The starting design was a nanobody of 116 residues, modelled against an HNH endonuclease signature motif containing protein from Streptomyces, or possibly one domain of it.

Target sequence: MADPALRYAELNARAERAVRDGKSHRPRSQGGQRLSRIAASRHAVLERSQGACENPRCPDPRYTSALGRNGSYLLEVDHIDDHAKGGADLPRAMIALCPNCHALKTRGTVSDSFRDLLRATALVRHQELLTKAR

Starting nanobody: QVQLQESGGGLVQAGGSLRLSCVASGRSISDDLMVWFRQAPGKERKFVAAIGGSATLYAESVKGRFTISRDNAKNTVHLQMNSLKPEDTAVYYCHSYNSYSGDSYWGKGTQVTVSS

In silico complex, binder last:
């Protein structure tokens, strides 16, 4: 059975390599590369989440993870900051949210502090897992 | 070159106070999430406190005793530590993180020792 911290570290390293490789300047040829970068980061973020919504104020963070048909998490992985405004395609800049918290983030009235809370949560979990892996 | 330099650590008796500072050079921290972590001997590095633009977050074990603040004009973040306990003994690390670029940096740490 794979250690979750080692698994996250491996997935994160894969995501970092994909982002580094995709920085070569070819805007139209990067569509498939970006999807590959996002896939690696999504896998890392889902591993980090361990089946729970990462919003620290989620009232029922494990509820939606129990509804997966094929055993996958019912979580949405999203950039914490809008990627079109510079959000990085790295796991530490992304968050796993249940459908309700995802809708709140994208379409709700979001306080200035809510996004900082998500940034801190993602970063803290990222750093703690990397520390456990080594 | 980007550098984070912690200061303000030392030896203090239980119940005492210390104020840590972290001064950044080589980049502005105005748009960064600034974070304090700590690592006790033989233990994993653990989150202590974070400050974004104005929002703050604290580990439950330090809430009410520690206060994080920032002075962007001086490119500095502080951690005021009151009511210190022996379990607060650790090396304290400053960490800067920009969620837009993904850039992150660590300081080299400052030792805090709380004697009973």
């Amino acid at each position: 059975m794979a250690d979750p911290a080692l698994r996250y570290a491996e997935l994160n390293a894969r995501a970092e390599r994909a982002v580094r490789d995709g920085k070569s300047h070819r805007p139209r040829s990067q569509g498939g590369q970006r999807l590959s970068r996002i896939a690696a980061s999504r896998h890392a973020v889902l591993e980090r989440s361990q089946g729970a919504c990462e919003n620290p104020r989620c009232p029922d963070p494990r509820y939606t993870s129990a509804l997966g048909r094929n055993g996958s998490y019912l979580l949405e992985v999203d950039h914490i900051d809008d990627h079109a405004k510079g959000g990085a395609d790295l796991p530490r800049a992304m968050i796993a949210l249940c459908p309700n918290c995802h809708a709140l983030k994208t379409r709700g009235t979001v306080s200035d502090s809510f996004r900082d809370l998500l940034r801190a949560t993602a970063l803290v979990r990222h750093q703690e897992l990397l520390t456990k892996a080594r | 070159q980007v550098q984070l330099q912690e200061s303000g650590g030392g030896l203090v008796q239980a119940g005492g106070s210390l104020r840590l500072s972290c001064v950044a050079s080589g980049r502005s921290i105005s748009d960064d999430l600034m974070v304090w972590f700590r690592q006790a001997p033989g233990k994993e590095r653990k989150f202590v406190a974070a400050i974004g633009g104005s929002a703050t977050l604290y580990a439950e074990s330090v809430k009410g005793r520690f206060t994080i603040s920032r002075d962007n004009a001086k490119n500095t973040v502080h951690l005021q530590m009151n009511s210190l306990k022996p379990e607060d003994t650790a090396v304290y690390y400053c960490h800067s993180y920009n969620s837009y670029s993904g850039d992150s940096y660590w300081g080299k740490g400052t030792q805090v020792t709380v004697s009973s």

All structures and binding outcomes here were predicted by a model, and none was measured. Numbering is sequential along each chain and follows no antibody scheme.

The nanobody lay along a target helix. In CDR2, Gly53, Ala55 and Leu57 met target Ser113, Asp116 and Leu117, while CDR1 Leu33 and CDR3 His95 covered the middle, around target Leu123. Framework residues Phe37, Glu44, Phe47 and Trp106 continued along the stretch from target Val124 to Lys132. CDR3 also reached sideways, hydrogen bonding to target Asp81, Ala88, Arg92 and Ala93.

## Mutant 1: p.Gly53Leu

Gly53 in CDR2 had hydrogen bonded through its backbone to target Asp116. With leucine there, the nanobody was predicted to bind more tightly, and it became the parent sequence, the best design so far and the basis for further mutation.

The backbone bond survived and binder Leu57 gained contact with target Ala120, although CDR3 lost bonds to target Ala88 and Ala93. Leucine added no packing of its own, so it may have helped by making CDR2 less flexible.

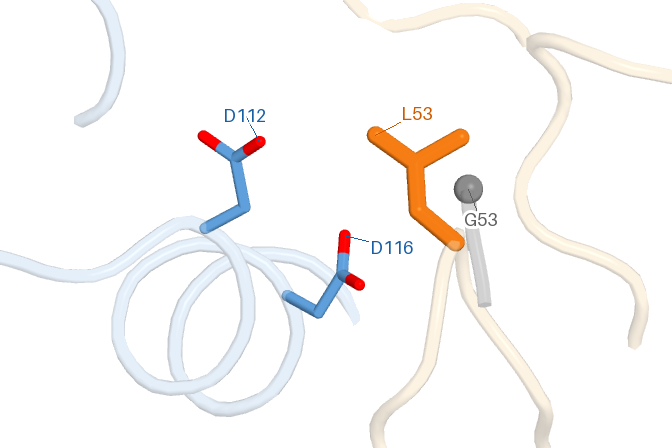
The p.Gly53Leu site beside target Asp112 and Asp116, with the old side chain gray, the new one orange and target residues blue. The close-ups each come from a single predicted structure, whose polar contacts are dashed; a bond that most other predictions lack is treated as absent in the text.

## Mutant 2: p.Leu53Phe/p.Tyr97Arg

Leu53 had held the backbone bond to target Asp116, and Tyr97 in CDR3 had rested against target Arg92 and Leu123. The pair brought a large predicted loss and was dropped.

The model found no reliable placement for the nanobody. Repulsion between the new arginine and target Arg92 was a plausible cause, but neither mutation was tested alone.

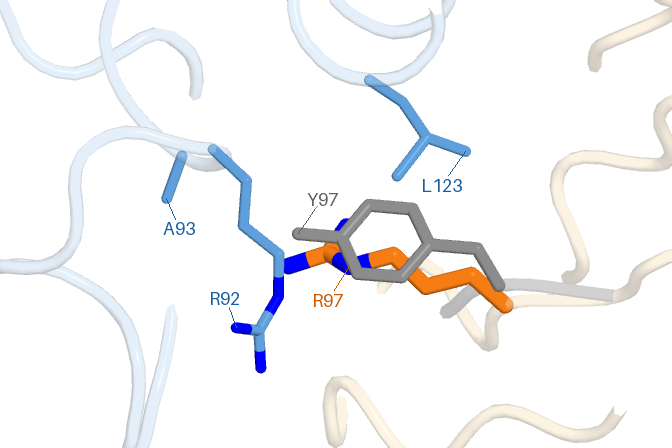
The p.Tyr97Arg mutation laid onto the parent pose near target Arg92, Ala93 and Leu123.

## Mutant 3: p.Val35Leu/p.Thr56Asp

Val35 in CDR1 had only grazed target Leu123, and Thr56 in CDR2 had made no lasting contact. Together the mutations were expected to enhance affinity, and both entered the parent sequence.

Leu35 packed against target Leu123, while Asp56 stayed unengaged. Binder Tyr97 regained its bond to target Ala93, and Tyr100 bonded to the backbone of target His83 and switched from a side-chain to a backbone bond with target Asp81. Leucine's longer reach probably improved the fit, though Asp56 may have contributed.

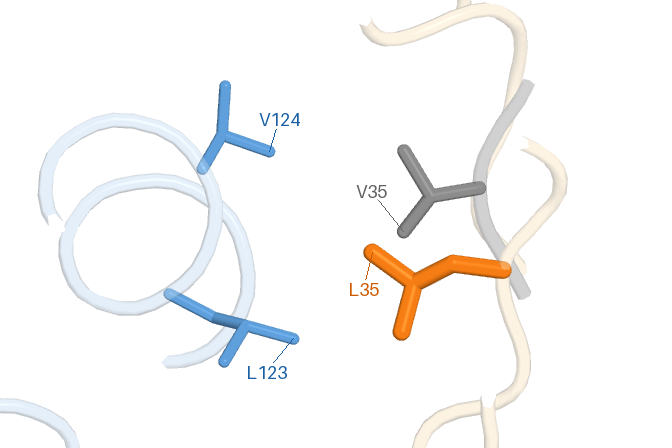
The p.Val35Leu site with target Leu123 and Val124.

## Mutant 4: p.Tyr97Val/p.Tyr100Ser

In CDR3, Tyr97 had engaged target Arg92, Ala93 and Leu123, and Tyr100 had lain across target Asp81 and His83 to Lys85. By the model, this mutant was far less likely to bind, so the parent sequence stayed.

No dependable pose emerged. Replacing two aromatic rings with small side chains probably removed too much packing surface.

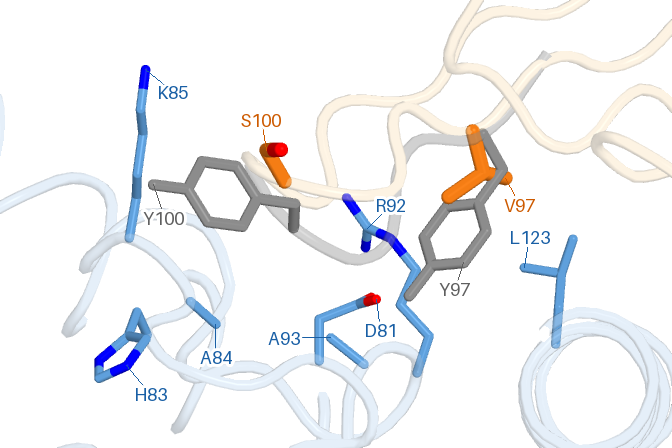
The p.Tyr97Val/p.Tyr100Ser pair laid onto the parent pose near target Asp81, His83, Arg92 and Leu123.

## Mutant 5: p.Gly52Glu

Gly52 in CDR2 had just brushed target Asp116. Glutamate made the modelled interaction much weaker and was not kept.

The complex was too uncertain to read contacts from, but a negative charge so near target Asp116 may have been repelled.

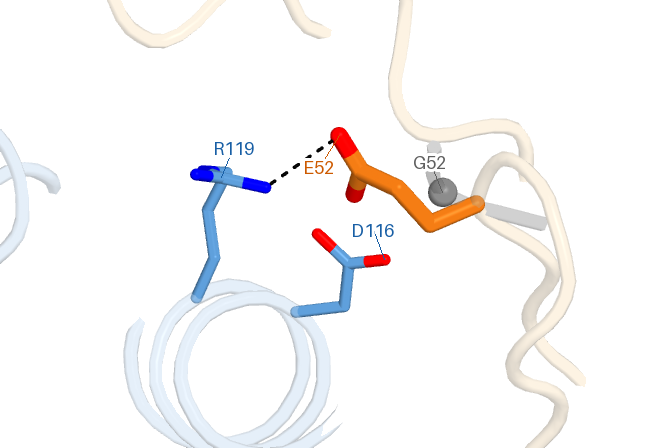
The p.Gly52Glu site with target Asp116 and Arg119.

## Mutant 6: p.Ser101Thr

Ser101 in CDR3 had shared a main-chain hydrogen bond with target Ala88. Predicted binding hardly changed, and serine was retained.

Threonine made the same bond, which presumably depended little on the side chain.

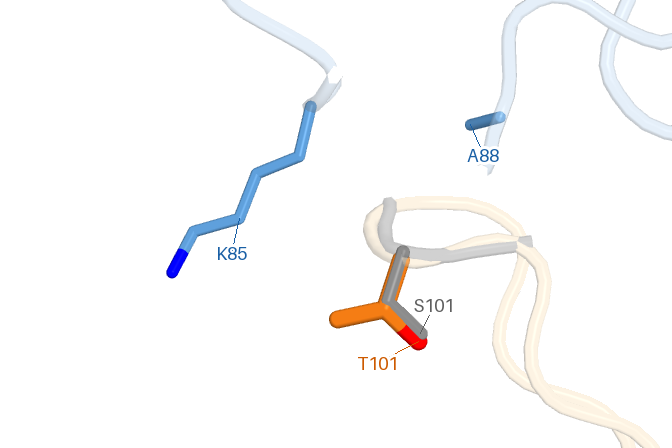
The p.Ser101Thr site with target Lys85 and Ala88.

## Mutant 7: p.Leu53Gln

The backbone of Leu53 in CDR2 had bonded to target Asp116. Glutamine was expected to leave affinity about the same, and the parent sequence kept leucine.

The bond persisted, although binder Leu57 lost its packing against target Leu117 and Ala120. Tolerance of a polar residue suggested that position 53 mattered more for loop shape than for hydrophobic contact.

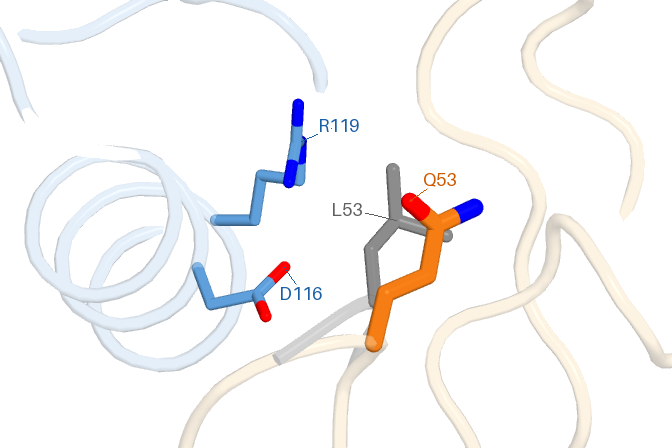
The p.Leu53Gln site with target Asp116 and Arg119.

## Mutant 8: p.Leu33Ile/p.Tyr100Phe

Leu33 in CDR1 had touched target Arg119 and Ala120, while Tyr100 had packed and hydrogen bonded along the target's Asp81 to Lys85 segment. The mutant was predicted to bind much more weakly and was set aside.

Ile33 kept both contacts, but Phe100 only skimmed target Asp81. Binder Tyr97 lost its bonds to the target backbone, and Ser99 its bond to target Asp81. The tyrosine hydroxyl may have helped seat CDR3, though an effect of Ile33 could not be excluded.

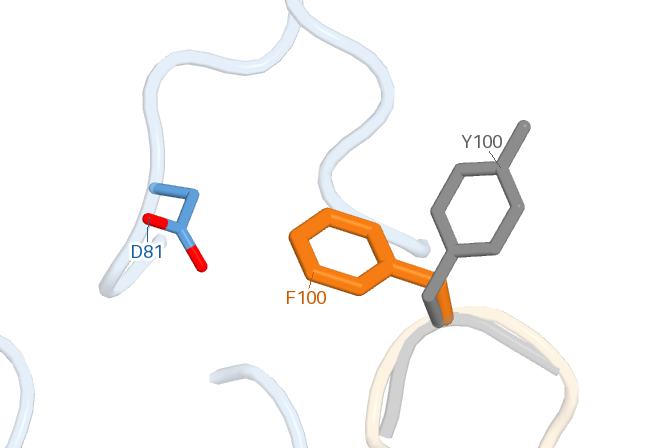
The p.Tyr100Phe site near target Asp81, with the parent nanobody laid onto the new pose.

## Mutant 9: p.Ser99Gln

Ser99 in CDR3 had hydrogen bonded to both target Asp81 and Arg119. The result was a predicted loss, so serine stayed.

Gln99 still touched target Arg119 but made neither bond, and binder Tyr100 lost bonds to target Asp81 and His83. Glutamine was probably too long to bridge the same partners.

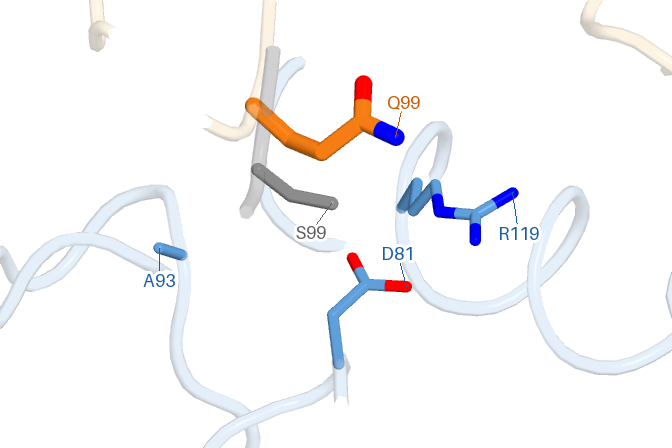
The p.Ser99Gln site with target Asp81, Ala93 and Arg119.

## Mutant 10: p.Tyr100Phe/p.Gly102Arg

Tyr100 had covered the target's Asp81 to Lys85 segment, and Gly102, also in CDR3, had made a backbone bond to target Arg92. The combination was expected to reduce affinity sharply and was discarded.

The model could not place this mutant with confidence. Both the missing hydroxyl and a bulky positive residue near target Arg92 could have unsettled the loop.

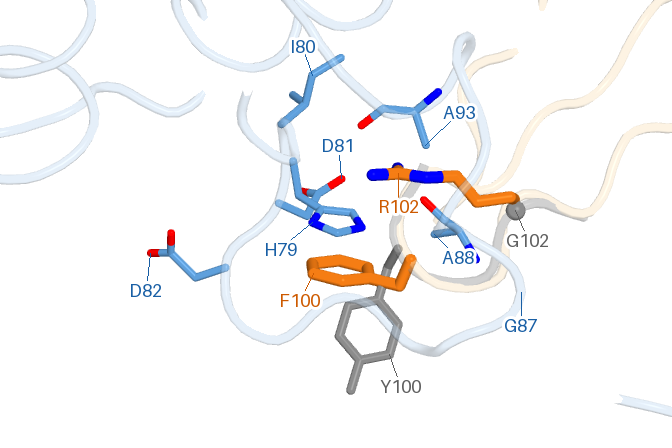
The p.Tyr100Phe/p.Gly102Arg pair laid onto the parent pose near target His79 to Asp82, Gly87, Ala88 and Ala93.

## Mutant 11: p.Tyr97Gln/p.Tyr100Val

The two tyrosines had held CDR3 against the target, Tyr97 at target Arg92 and Leu123, and Tyr100 around target His83. Binding became far less likely in the model, and neither mutation was carried forward.

There was no trustworthy pose. As in mutant 4, smaller side chains apparently could not replace both rings at once.

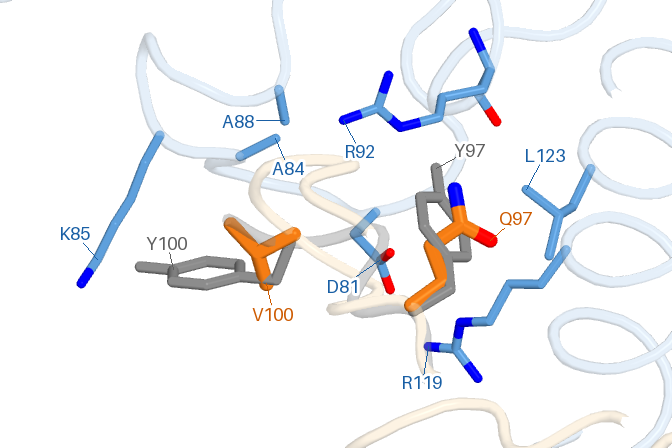
The p.Tyr97Gln/p.Tyr100Val pair laid onto the parent pose near target Asp81, Lys85, Arg92 and Leu123.

## Mutant 12: p.Gly102Arg/p.Asp103Gln

Gly102 had bonded through its backbone to target Arg92, whereas its CDR3 neighbour Asp103 had no regular partner on the target. A large predicted loss left the parent sequence in place.

The binding geometry was unresolved. Adding a positive charge while removing a negative one may have been unfavorable beside target Arg92.

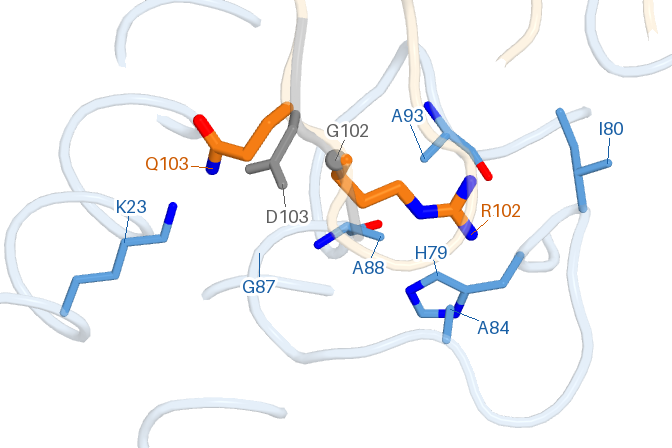
The p.Gly102Arg/p.Asp103Gln pair laid onto the parent pose near target Lys23, His79, Ile80 and Ala88.

## Mutant 13: p.Ser101Gly/p.Ser104Leu

In CDR3, Ser101 had bonded to the backbone of target Ala88, and Ser104 had lightly touched target Arg92. The modelled interaction was about as strong as before, and the mutations were not adopted.

Leu104 packed against target Arg92 and binder His95 gained a bond to target Gln127, but Gly101, Ser99 and Tyr100 each lost hydrogen bonds. The gains and losses seemed to cancel.

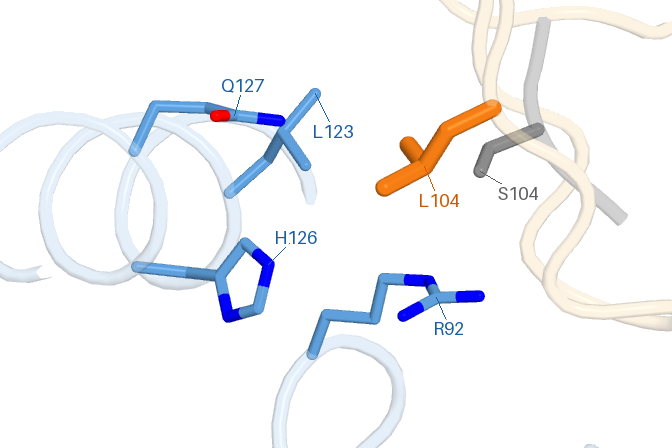
The p.Ser104Leu site with target Arg92, Leu123, His126 and Gln127.

## Mutant 14: p.Gly102Glu

Gly102 had met target Arg92 through its backbone alone. With glutamate, the nanobody was predicted to bind more weakly, so glycine remained.

Glu102 formed a salt bridge with target Arg92 and touched target Gly87 and Leu90. However, binder Tyr97 lost its bonds to the target backbone, and Ser99 its bond to target Arg119. Since mutants with either charge here fared poorly, the loop may have needed glycine's small size or flexibility.

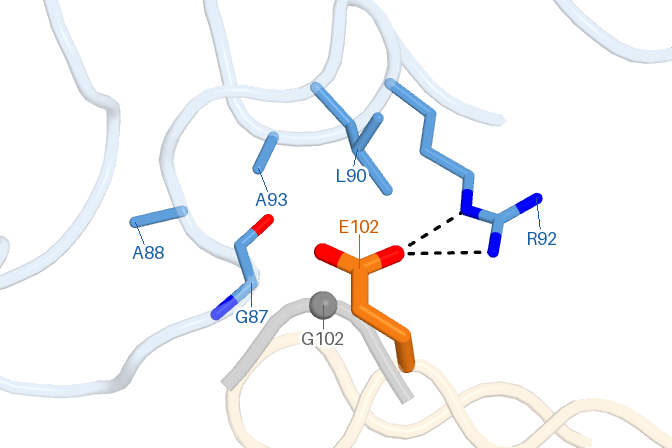
The p.Gly102Glu site with target Gly87, Leu90 and Arg92.

## Mutant 15: p.Leu33Phe/p.Gly52Met

Leu33 had sat against target Arg119 and Ala120, with Gly52 at the edge of target Asp116. The modelled interaction became far weaker, and the pair was rejected.

No convincing pose was available to explain this. Enlarging both residues may have crowded the same stretch of helix.

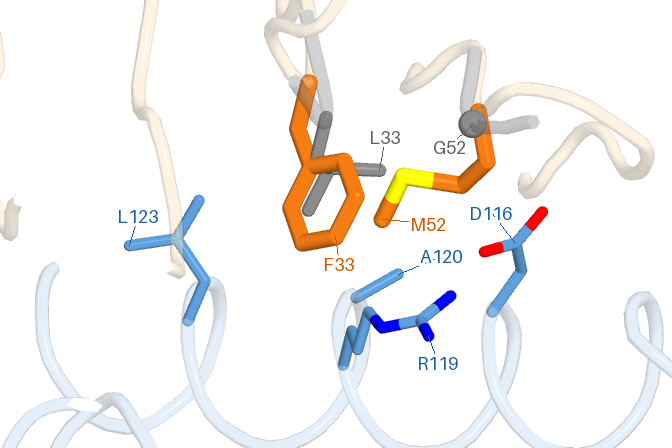
The p.Leu33Phe/p.Gly52Met pair with target Asp116, Arg119, Ala120 and Leu123.

## Mutant 16: p.Gly52Phe/p.Tyr97Phe

Gly52 had scarcely reached target Asp116. Tyr97 had packed against target Arg92 and Leu123 and bonded to the backbone of target Arg92 and Ala93. This pair gave a predicted gain and became the parent sequence.

The nanobody shifted. Phe52 covered target Arg119, Ala120 and Leu123, while binder Leu33 moved to target Val124 and Leu35 left target Leu123. Phe97 gave up the hydrogen bonds but extended its packing to target His126 and Gln127. Broader aromatic contact along the helix probably outweighed the lost bonds, although neither mutation could be credited alone.

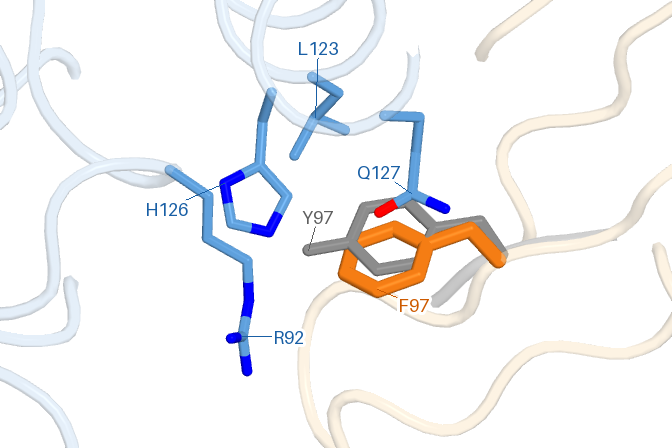
The p.Tyr97Phe site with target Arg92, Leu123, His126 and Gln127, the previous parent laid onto the new pose.

## Mutant 17: p.Leu35Thr/p.Leu53Ala

In the shifted pose, Leu35 had grazed target Val124 and Gln127, and Leu53 had packed against target Asp116. Shortening both was expected to reduce affinity, and the leucines were kept.

Thr35 made no stable contact, while Ala53 still touched target Asp116. Binder Phe37, Ser54 and Leu57 lost packing against target Thr131, Asp116 and Leu117, respectively, suggesting that one or both leucines supported the surrounding interface.

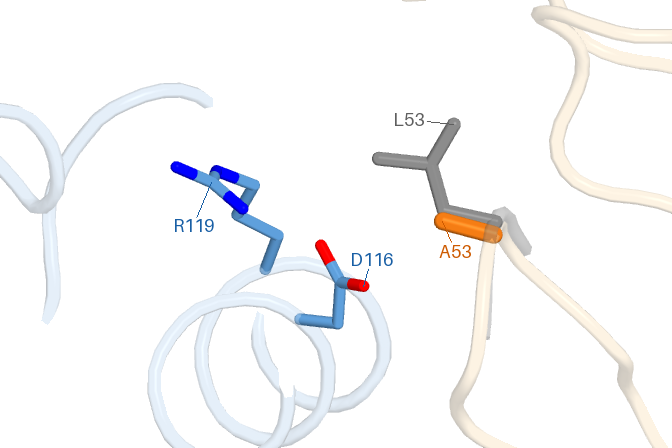
The p.Leu53Ala site with target Asp116 and Arg119.

## Mutant 18: p.Phe52Ile/p.Phe97His

Both phenylalanines had touched target Leu123, Phe52 from the side of target Ala120 and Phe97 from that of target His126. By the model, the mutant was much less likely to bind, and the parent sequence stood.

The nanobody had no well-defined position. A branched aliphatic residue and a smaller, more polar ring probably could not reproduce the packing of two phenyl rings.

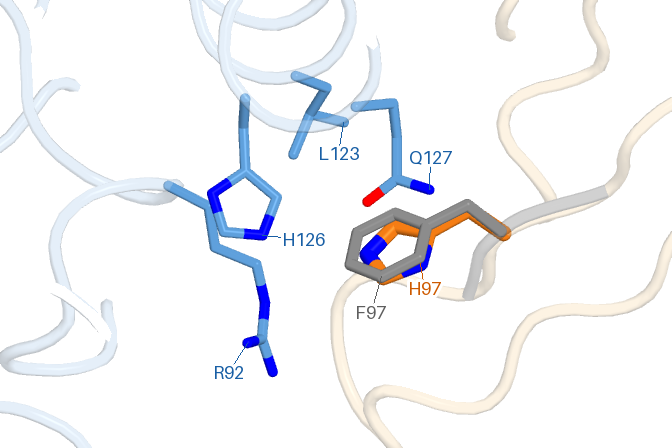
The p.Phe97His mutation laid onto the parent pose near target Arg92, Leu123, His126 and Gln127.

## The resulting design and the target's preferences

The best design overall was mutant 16, which carried p.Val35Leu/p.Gly52Phe/p.Gly53Leu/p.Thr56Asp/p.Tyr97Phe. It was predicted to bind far more tightly than the starting nanobody, with a confidently modelled interface.

Final sequence: QVQLQESGGGLVQAGGSLRLSCVASGRSISDDLMLWFRQAPGKERKFVAAIFLSADLYAESVKGRFTISRDNAKNTVHLQMNSLKPEDTAVYYCHSFNSYSGDSYWGKGTQVTVSS

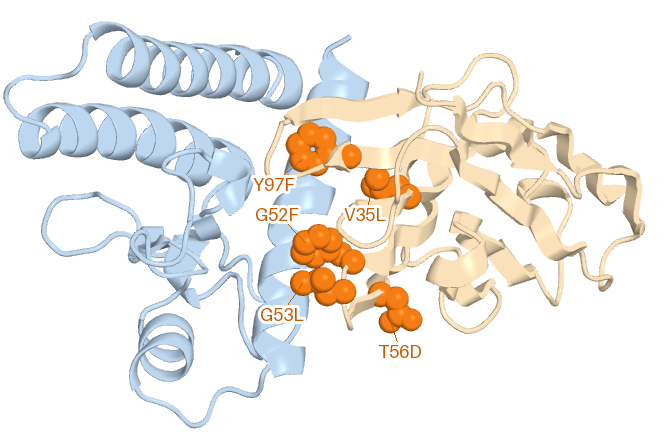
The whole final complex, with the target pale blue, the nanobody pale orange and side chains that differ from the start as orange spheres.

The predictions favored broad hydrophobic coverage of the target helix from Asp116 to Lys132. At its centre, binder Phe52, Phe97 and Leu33 gathered around target Leu123. At one end, binder Leu57 packed along the helix and Ser54 hydrogen bonded to target Asp116. Toward the other, His95 bonded to target Gln127, and framework Phe47, Phe37 and Trp106 covered target Val124, Glu128 and Thr131. Leucine was the favored supporting residue at binder position 35, and leucine or glutamine served at 53.

The predictions argued against glutamate at binder position 52, and every mutant lacking tyrosine or phenylalanine at 97 fared badly, though always alongside a second mutation. Before the pose shifted, they also favored Ser99, Tyr100 and Gly102 in CDR3, tolerated small residues at 101, and disfavored mutants adding arginine near target Arg92. Those preferences were not retested in the final pose, where Tyr100 and Gly102 were no longer among the contacts. Overall, the model favored aromatic packing on the helix, and a new salt bridge did not pay when it came with the loss of neighbouring bonds.